A phenylalanine sits in a loop of oxidized purine nucleoside triphosphate hydrolase, from Bacteria candidate phyla. This enzyme is our target, and the binder is a nanobody. Nothing here is measured in a lab: structures and outcomes alike come from a computer model's assessment of the interface.

Target: MKQATLGFLIKRDENGKISEILLAMKKRGFGKGRINGTGGKVVSGEKIKDCVIRETQEEIAVTMIQPKKFGLIKFRFKYNENFNQDVHFYMCERWEGEPAESEEMKPRWYKIENIPYQKMWPDDKFWMPLFLRDKKITGKILFGENDLILENSIKSTD

Starting nanobody: QVQLQESGGGLVQAGGSLRLSCAASEHLPDDYAVGWFRQAPGKEREFVAAIEVYDGNTYYADSVKGRFTISRDNAKRTQYLQMSSLKPEDTAVYYCAALIAASRFGLSFKVEYWGQGTQVTVSS

Numbering is sequential along each chain, with no antibody scheme. Replaced residues are always the binder's, and the residues they touch are the target's.

## Step 1: L99, A101, L107

L99 grazes target F30, A101 rests on F30 and W121, and L107 on F77 and Q85. After L99->I/A101->P/L107->G, how well does this binder bind?

Probably far better, and this becomes the running best. I99 and P101 keep the same partners, while G107 makes a backbone hydrogen bond to N80. Proline may stiffen CDR3 and glycine let it turn, but their effects cannot be separated.

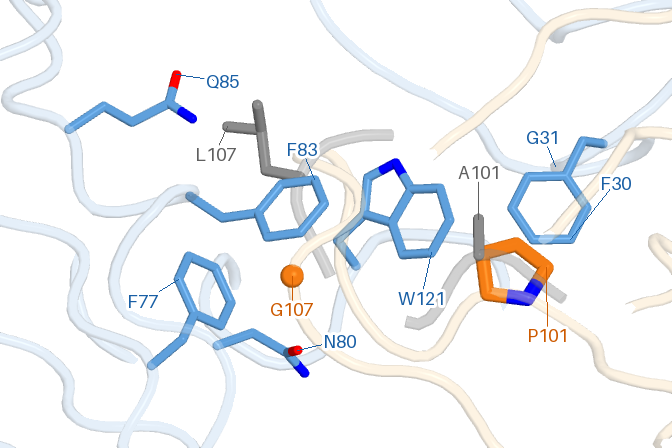
A101->P/L107->G near target F30, N80 and W121, with old side chains gray, new ones orange and target residues blue. These views use one predicted model apiece and draw its polar contacts as dashes; the text goes by what most predictions agree on, which may be fewer bonds.

## Step 2: A102, K110

A102 lies against N146 and D147, and K110 brushes N146. Does A102->L/K110->V leave the target more firmly bound than the running best does?

No, far less firmly, the model predicts. L102 keeps only N146, V110 has no lasting contact, and binder A33 and Y59 leave target F30. Leucine may be too bulky here.

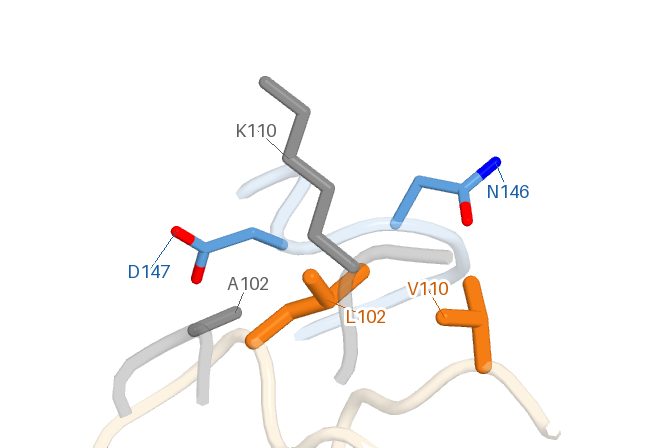
A102->L/K110->V beside target N146 and D147.

## Step 3: A33, S103, F105

A33 touches F30, S103 meets F77 and F143, and F105 sits among F75, Q85 and V87. Does A33->I/S103->V/F105->V compromise recognition?

Yes, predicted recognition suffers badly. The binder cannot be placed reliably, so contacts offer no explanation.

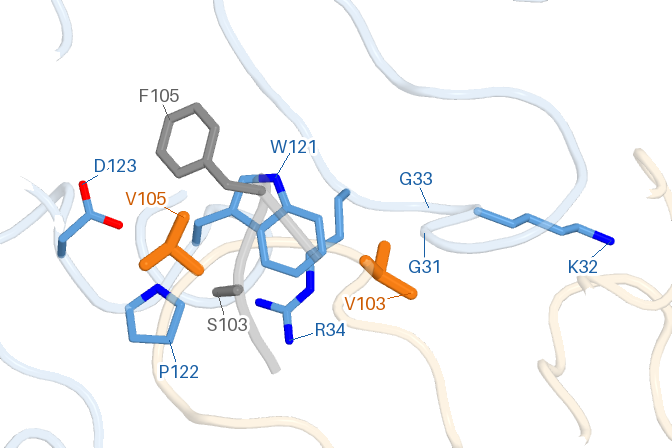
S103->V/F105->V laid onto the earlier pose, with target R34, W121 and D123.

## Step 4: P101, F109

P101 contacts F30 and W121. F109 touches F30 and pairs backbones with N146. Does P101->V/F109->M affect binding?

It seems to: predicted binding weakens greatly. The pose is uncertain, so a loss of support around target F30 is only a guess.

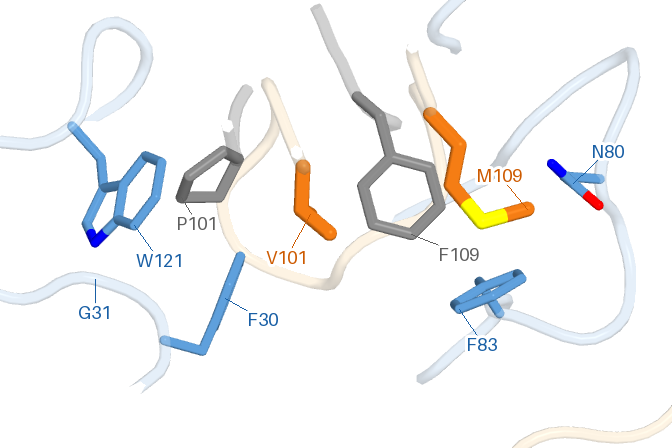
P101->V/F109->M with target F30, F83 and W121.

## Step 5: P101, R104, F105

R104 lies against L6 and W121, hydrogen-bonds to N36 and forms salt bridges with D123 and D124. P101 meets F30 and W121, and F105 meets F75, Q85 and V87. If P101->A/R104->P/F105->G were the only difference, would binding remain the same?

No, it is expected to decrease. A101 keeps its partners, P104 touches W121 and F143, and G105 only skims F83 and Q85. Losing the charge and the aromatic ring probably hurts.

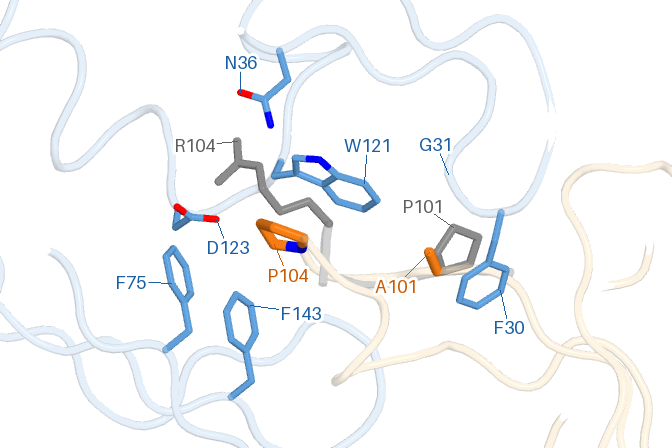
P101->A/R104->P near target F30, W121 and D123.

## Step 6: Y54, E112

Y54 leans on R28 and G29 and hydrogen-bonds to R28, while E112 has no stable partner. On a budget only for improved binding, does Y54->E/E112->L qualify?

It qualifies: predicted binding goes up, and both replacements join the running best. Binder E54 and D55 now form salt bridges with target R28, while L112 still lacks a partner. Charge pairing is the likely gain, though neither replacement is tested alone.

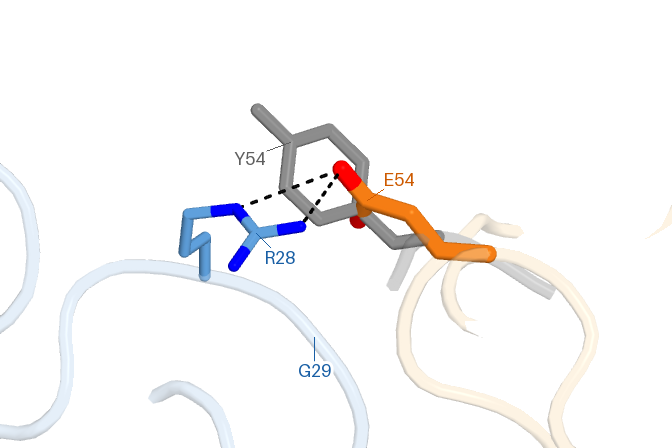
Y54->E beside target R28 and G29.

## Step 7: R104, F105

R104 pairs with D123 and D124, and F105 nestles among F75, F77, Q85 and V87. After R104->M/F105->Y, how well does this binder bind?

Probably far less well. M104 still touches L6, N36 and W121 but forms no salt bridges. Y105 loses F77 and gains a backbone hydrogen bond to Q85. Leaving the aspartates unpaired is a plausible cost.

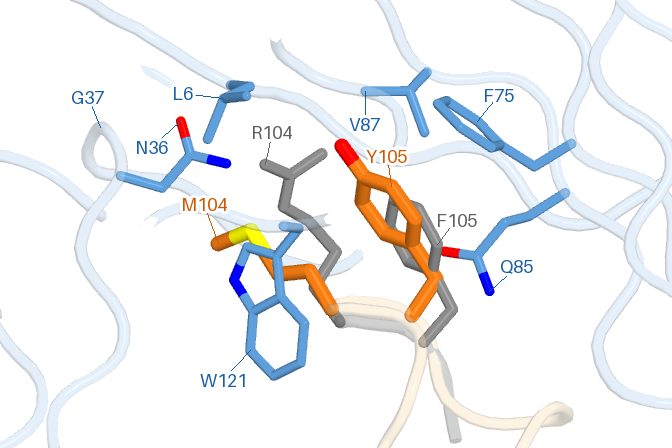
R104->M/F105->Y among target N36, F75, Q85 and W121.

## Step 8: E54, P101, S108

E54 pairs with R28, and P101 touches F30, G31 and W121. S108 meets F77 and F143 and hydrogen-bonds to the G144 and N146 backbone. Does E54->K/P101->Y/S108->N hold the target more firmly?

No, much less firmly in the prediction. No dependable pose emerges, though lysine might repel target R28.

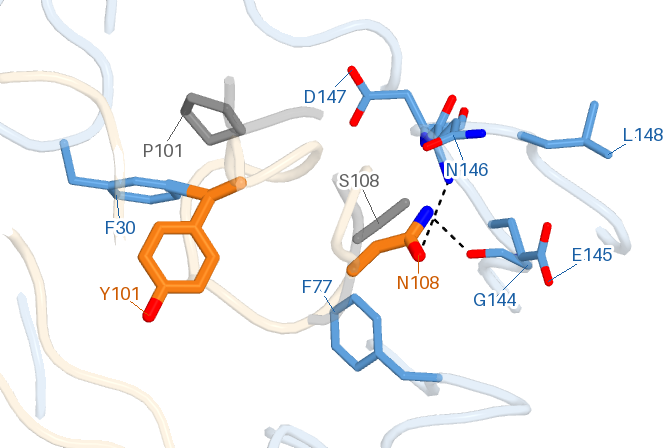
P101->Y/S108->N with target F30, G144 and N146.

## Step 9: Y59, P101, S103

Y59 spans F30 and F83, P101 meets F30, G31 and W121, and S103 meets F77 and F143. Does Y59->T/P101->I/S103->A compromise recognition?

Yes, severely, by the model's estimate. T59 trades F30 for N82, I101 keeps only F30, and A103 makes just glancing contacts. The fit against the target's aromatic rings appears to loosen.

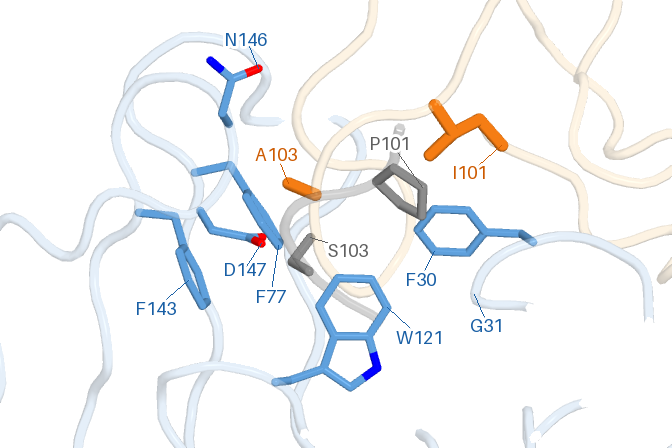
P101->I/S103->A near target F30, F77, W121 and F143.

## Step 10: D55, Y59

D55 forms a salt bridge with R28, and Y59 touches F30 and F83. Does D55->N/Y59->L affect binding?

It seems to: modelled binding weakens sharply. N55 merely brushes R28 and G29, L59 keeps only F83, and binder E54 also loses its bridge to R28. Both charge and ring may matter.

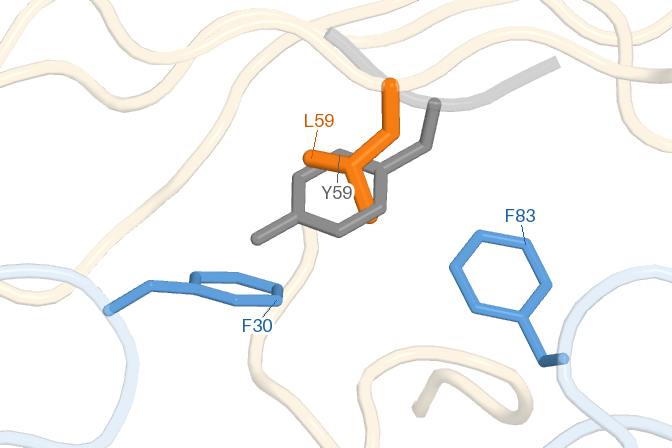
Y59->L beside target F30 and F83.

## Step 11: E52, S108

E52 rests on F30, while S108 fits against F77, F143 and the backbone of G144 and N146. With E52->V/S108->Y as the only difference, would binding stay the same?

No, it is predicted to fall steeply. Tyrosine may overfill the serine's space, but no trustworthy pose confirms this.

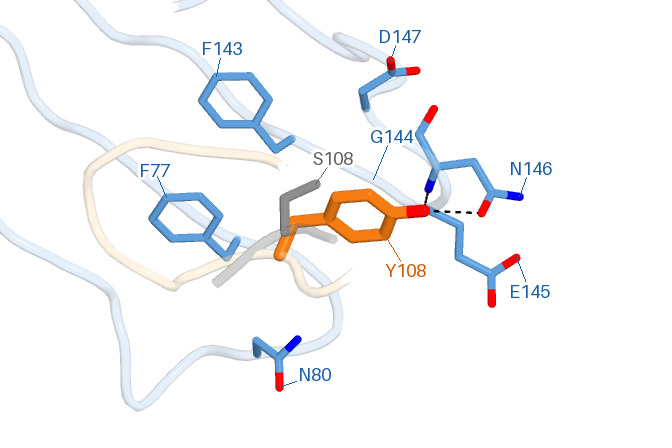
S108->Y with target F77, F143 and N146.

## Step 12: Y32, A33, R104

Y32 grazes F30, A33 sits against it, and R104 pairs with D123 and D124. If only better binding earns a place, does Y32->W/A33->L/R104->K qualify?

It doesn't: computed binding drops a long way. W32 and L33 lose steady contact, and K104 keeps the bridge to D124 but not D123. Lysine may be a poor substitute for arginine's broad charged group, and the larger CDR1 residues may fit badly.

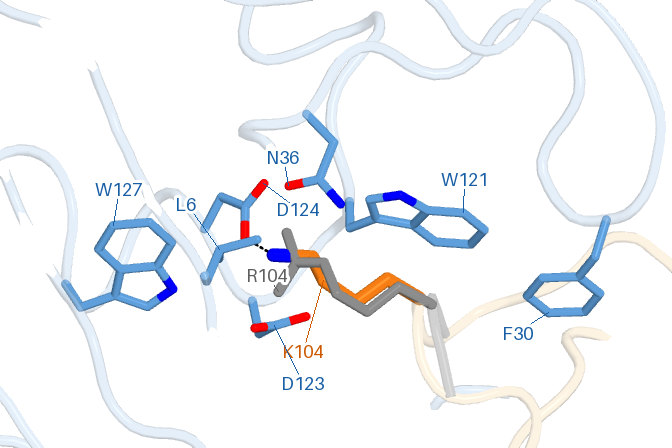
R104->K near target N36, D123 and D124.

## Step 13: I99, F105, G107

I99 touches F30, F105 meets F75, F77, Q85 and V87, and G107 hydrogen-bonds to N80. After I99->L/F105->I/G107->V, how well does this binder bind?

Probably much less well. Its placement is too uncertain to show why, though valine may resist a turn that glycine allows.

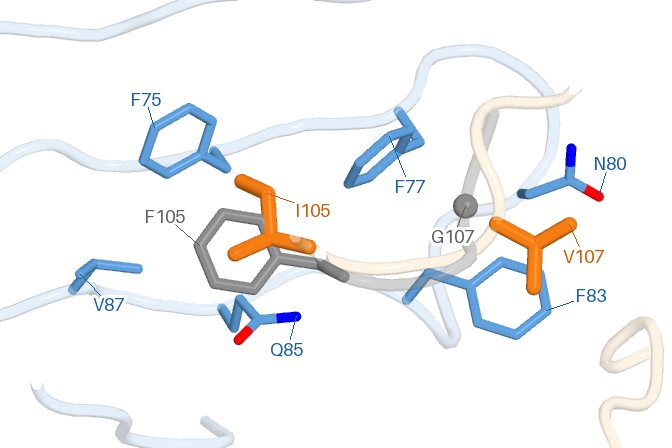
F105->I/G107->V with target F75, F77 and N80.

## Step 14: D30, A102, G106

Binder D30 skims target G29 and F30, A102 touches D147, and G106 grazes F83. Does D30->T/A102->F/G106->Y give a firmer hold?

No, a far looser one is predicted. F102 adds P122 and Y106 meets F30 and F83, but binder S103 and F105 lose target F77. The new rings may displace CDR3.

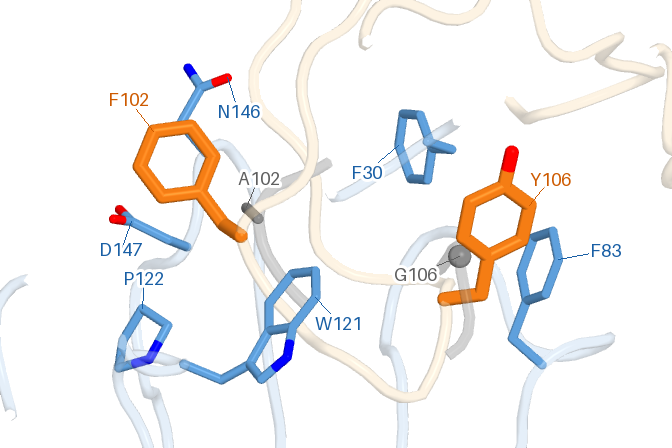
A102->F/G106->Y near target F30, F83, P122 and D147.

## Step 15: D31, L112

D31 lies against target K32, and L112 has no regular partner. Does D31->I/L112->E compromise recognition?

Yes, heavily, according to the model. Neither new residue holds a contact, and binder A33 and E52 leave target F30. Removing an acid near K32 may unsettle that region, though position 112 could also contribute.

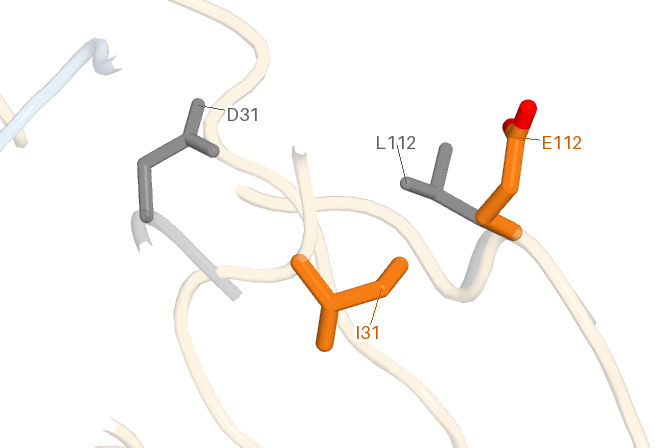
D31->I/L112->E, with the old binder laid onto the new pose and no target residue close enough to draw.

## Step 16: D31, G107, F109

D31 touches K32 and F109 touches F30, while the G107 and F109 backbones bond to N80 and N146 respectively. Does D31->P/G107->V/F109->N affect binding?

It seems to: predicted binding is much weaker. Without a credible pose, the cause stays open.

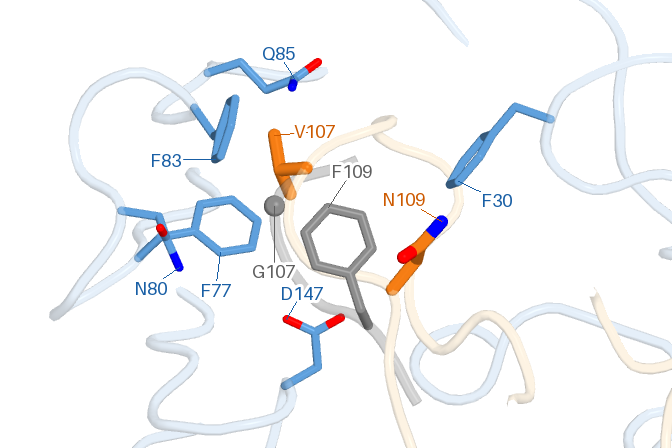
G107->V/F109->N with target F30, N80 and F83.

## Step 17: P101, G107, F109

P101 meets F30, G31 and W121, G107 bonds to N80, and F109 engages F30 and N146. If only P101->A/G107->L/F109->Y changed, would binding hold steady?

No, a large decrease is expected. A101 loses G31, L107 lies on F30 and F83, and Y109 moves to N80 and F83. CDR3 seems to rearrange at the expense of backbone hydrogen bonds.

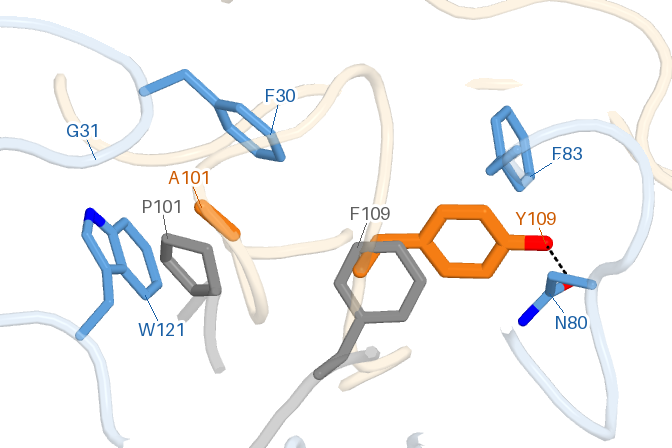
P101->A/F109->Y near target F30, N80 and F83.

## Step 18: P101, A102, K110

P101 contacts F30, G31 and W121, A102 touches D147, and K110 brushes N146. With funds only for stronger binders, does P101->F/A102->K/K110->Q qualify?

It doesn't: predicted binding goes far down. The pose shifts, with F101 on F30 and F83, K102 on N146, and Q110 free. Larger side chains probably crowd this stretch.

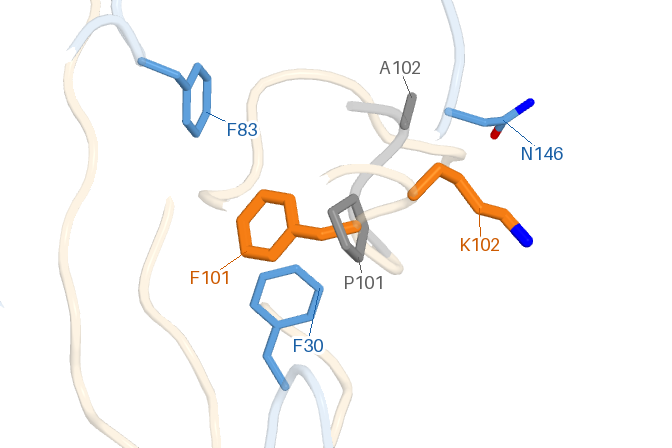
P101->F/A102->K near target F30, F83 and N146, with the old binder laid onto the new pose.

## What this target wants

The overall best comes from step 6 and carries Y54->E/L99->I/A101->P/L107->G/E112->L. It is predicted to bind far better than the start, with moderate confidence in the interface.

Final nanobody: QVQLQESGGGLVQAGGSLRLSCAASEHLPDDYAVGWFRQAPGKEREFVAAIEVEDGNTYYADSVKGRFTISRDNAKRTQYLQMSSLKPEDTAVYYCAAIIPASRFGGSFKVLYWGQGTQVTVSS

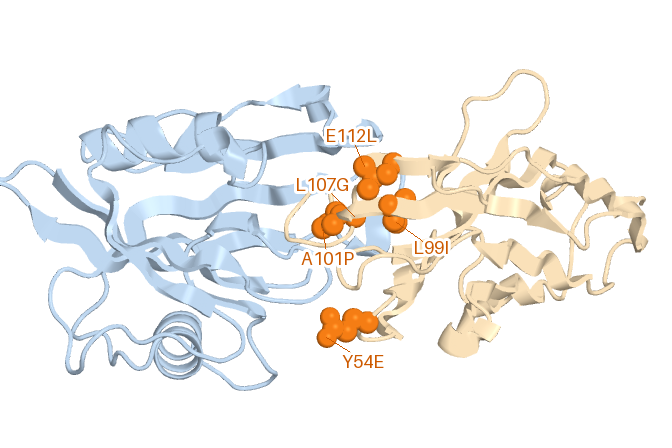
The final complex, with the target pale blue, the binder pale orange and side chains that differ from the start as orange spheres.

The predictions favor a binder that surrounds target F30 with A33, E52, Y59, I99, P101 and F109. They also favor matched charges: arginine at binder position 104 for target D123 and D124, acids at 54 and 55 for target R28, and aspartate at 31 near target K32.

In CDR3, they favor proline at 101, phenylalanine at 105 against the target's F75, F77 and V87 patch, glycine at 107, and small residues at 102, 103, 106 and 108. They disfavor adding bulk at those small positions, removing the paired charges, and disturbing the backbone bonds to target N80 and N146. Because every step combines replacements, each single-position preference remains an inference.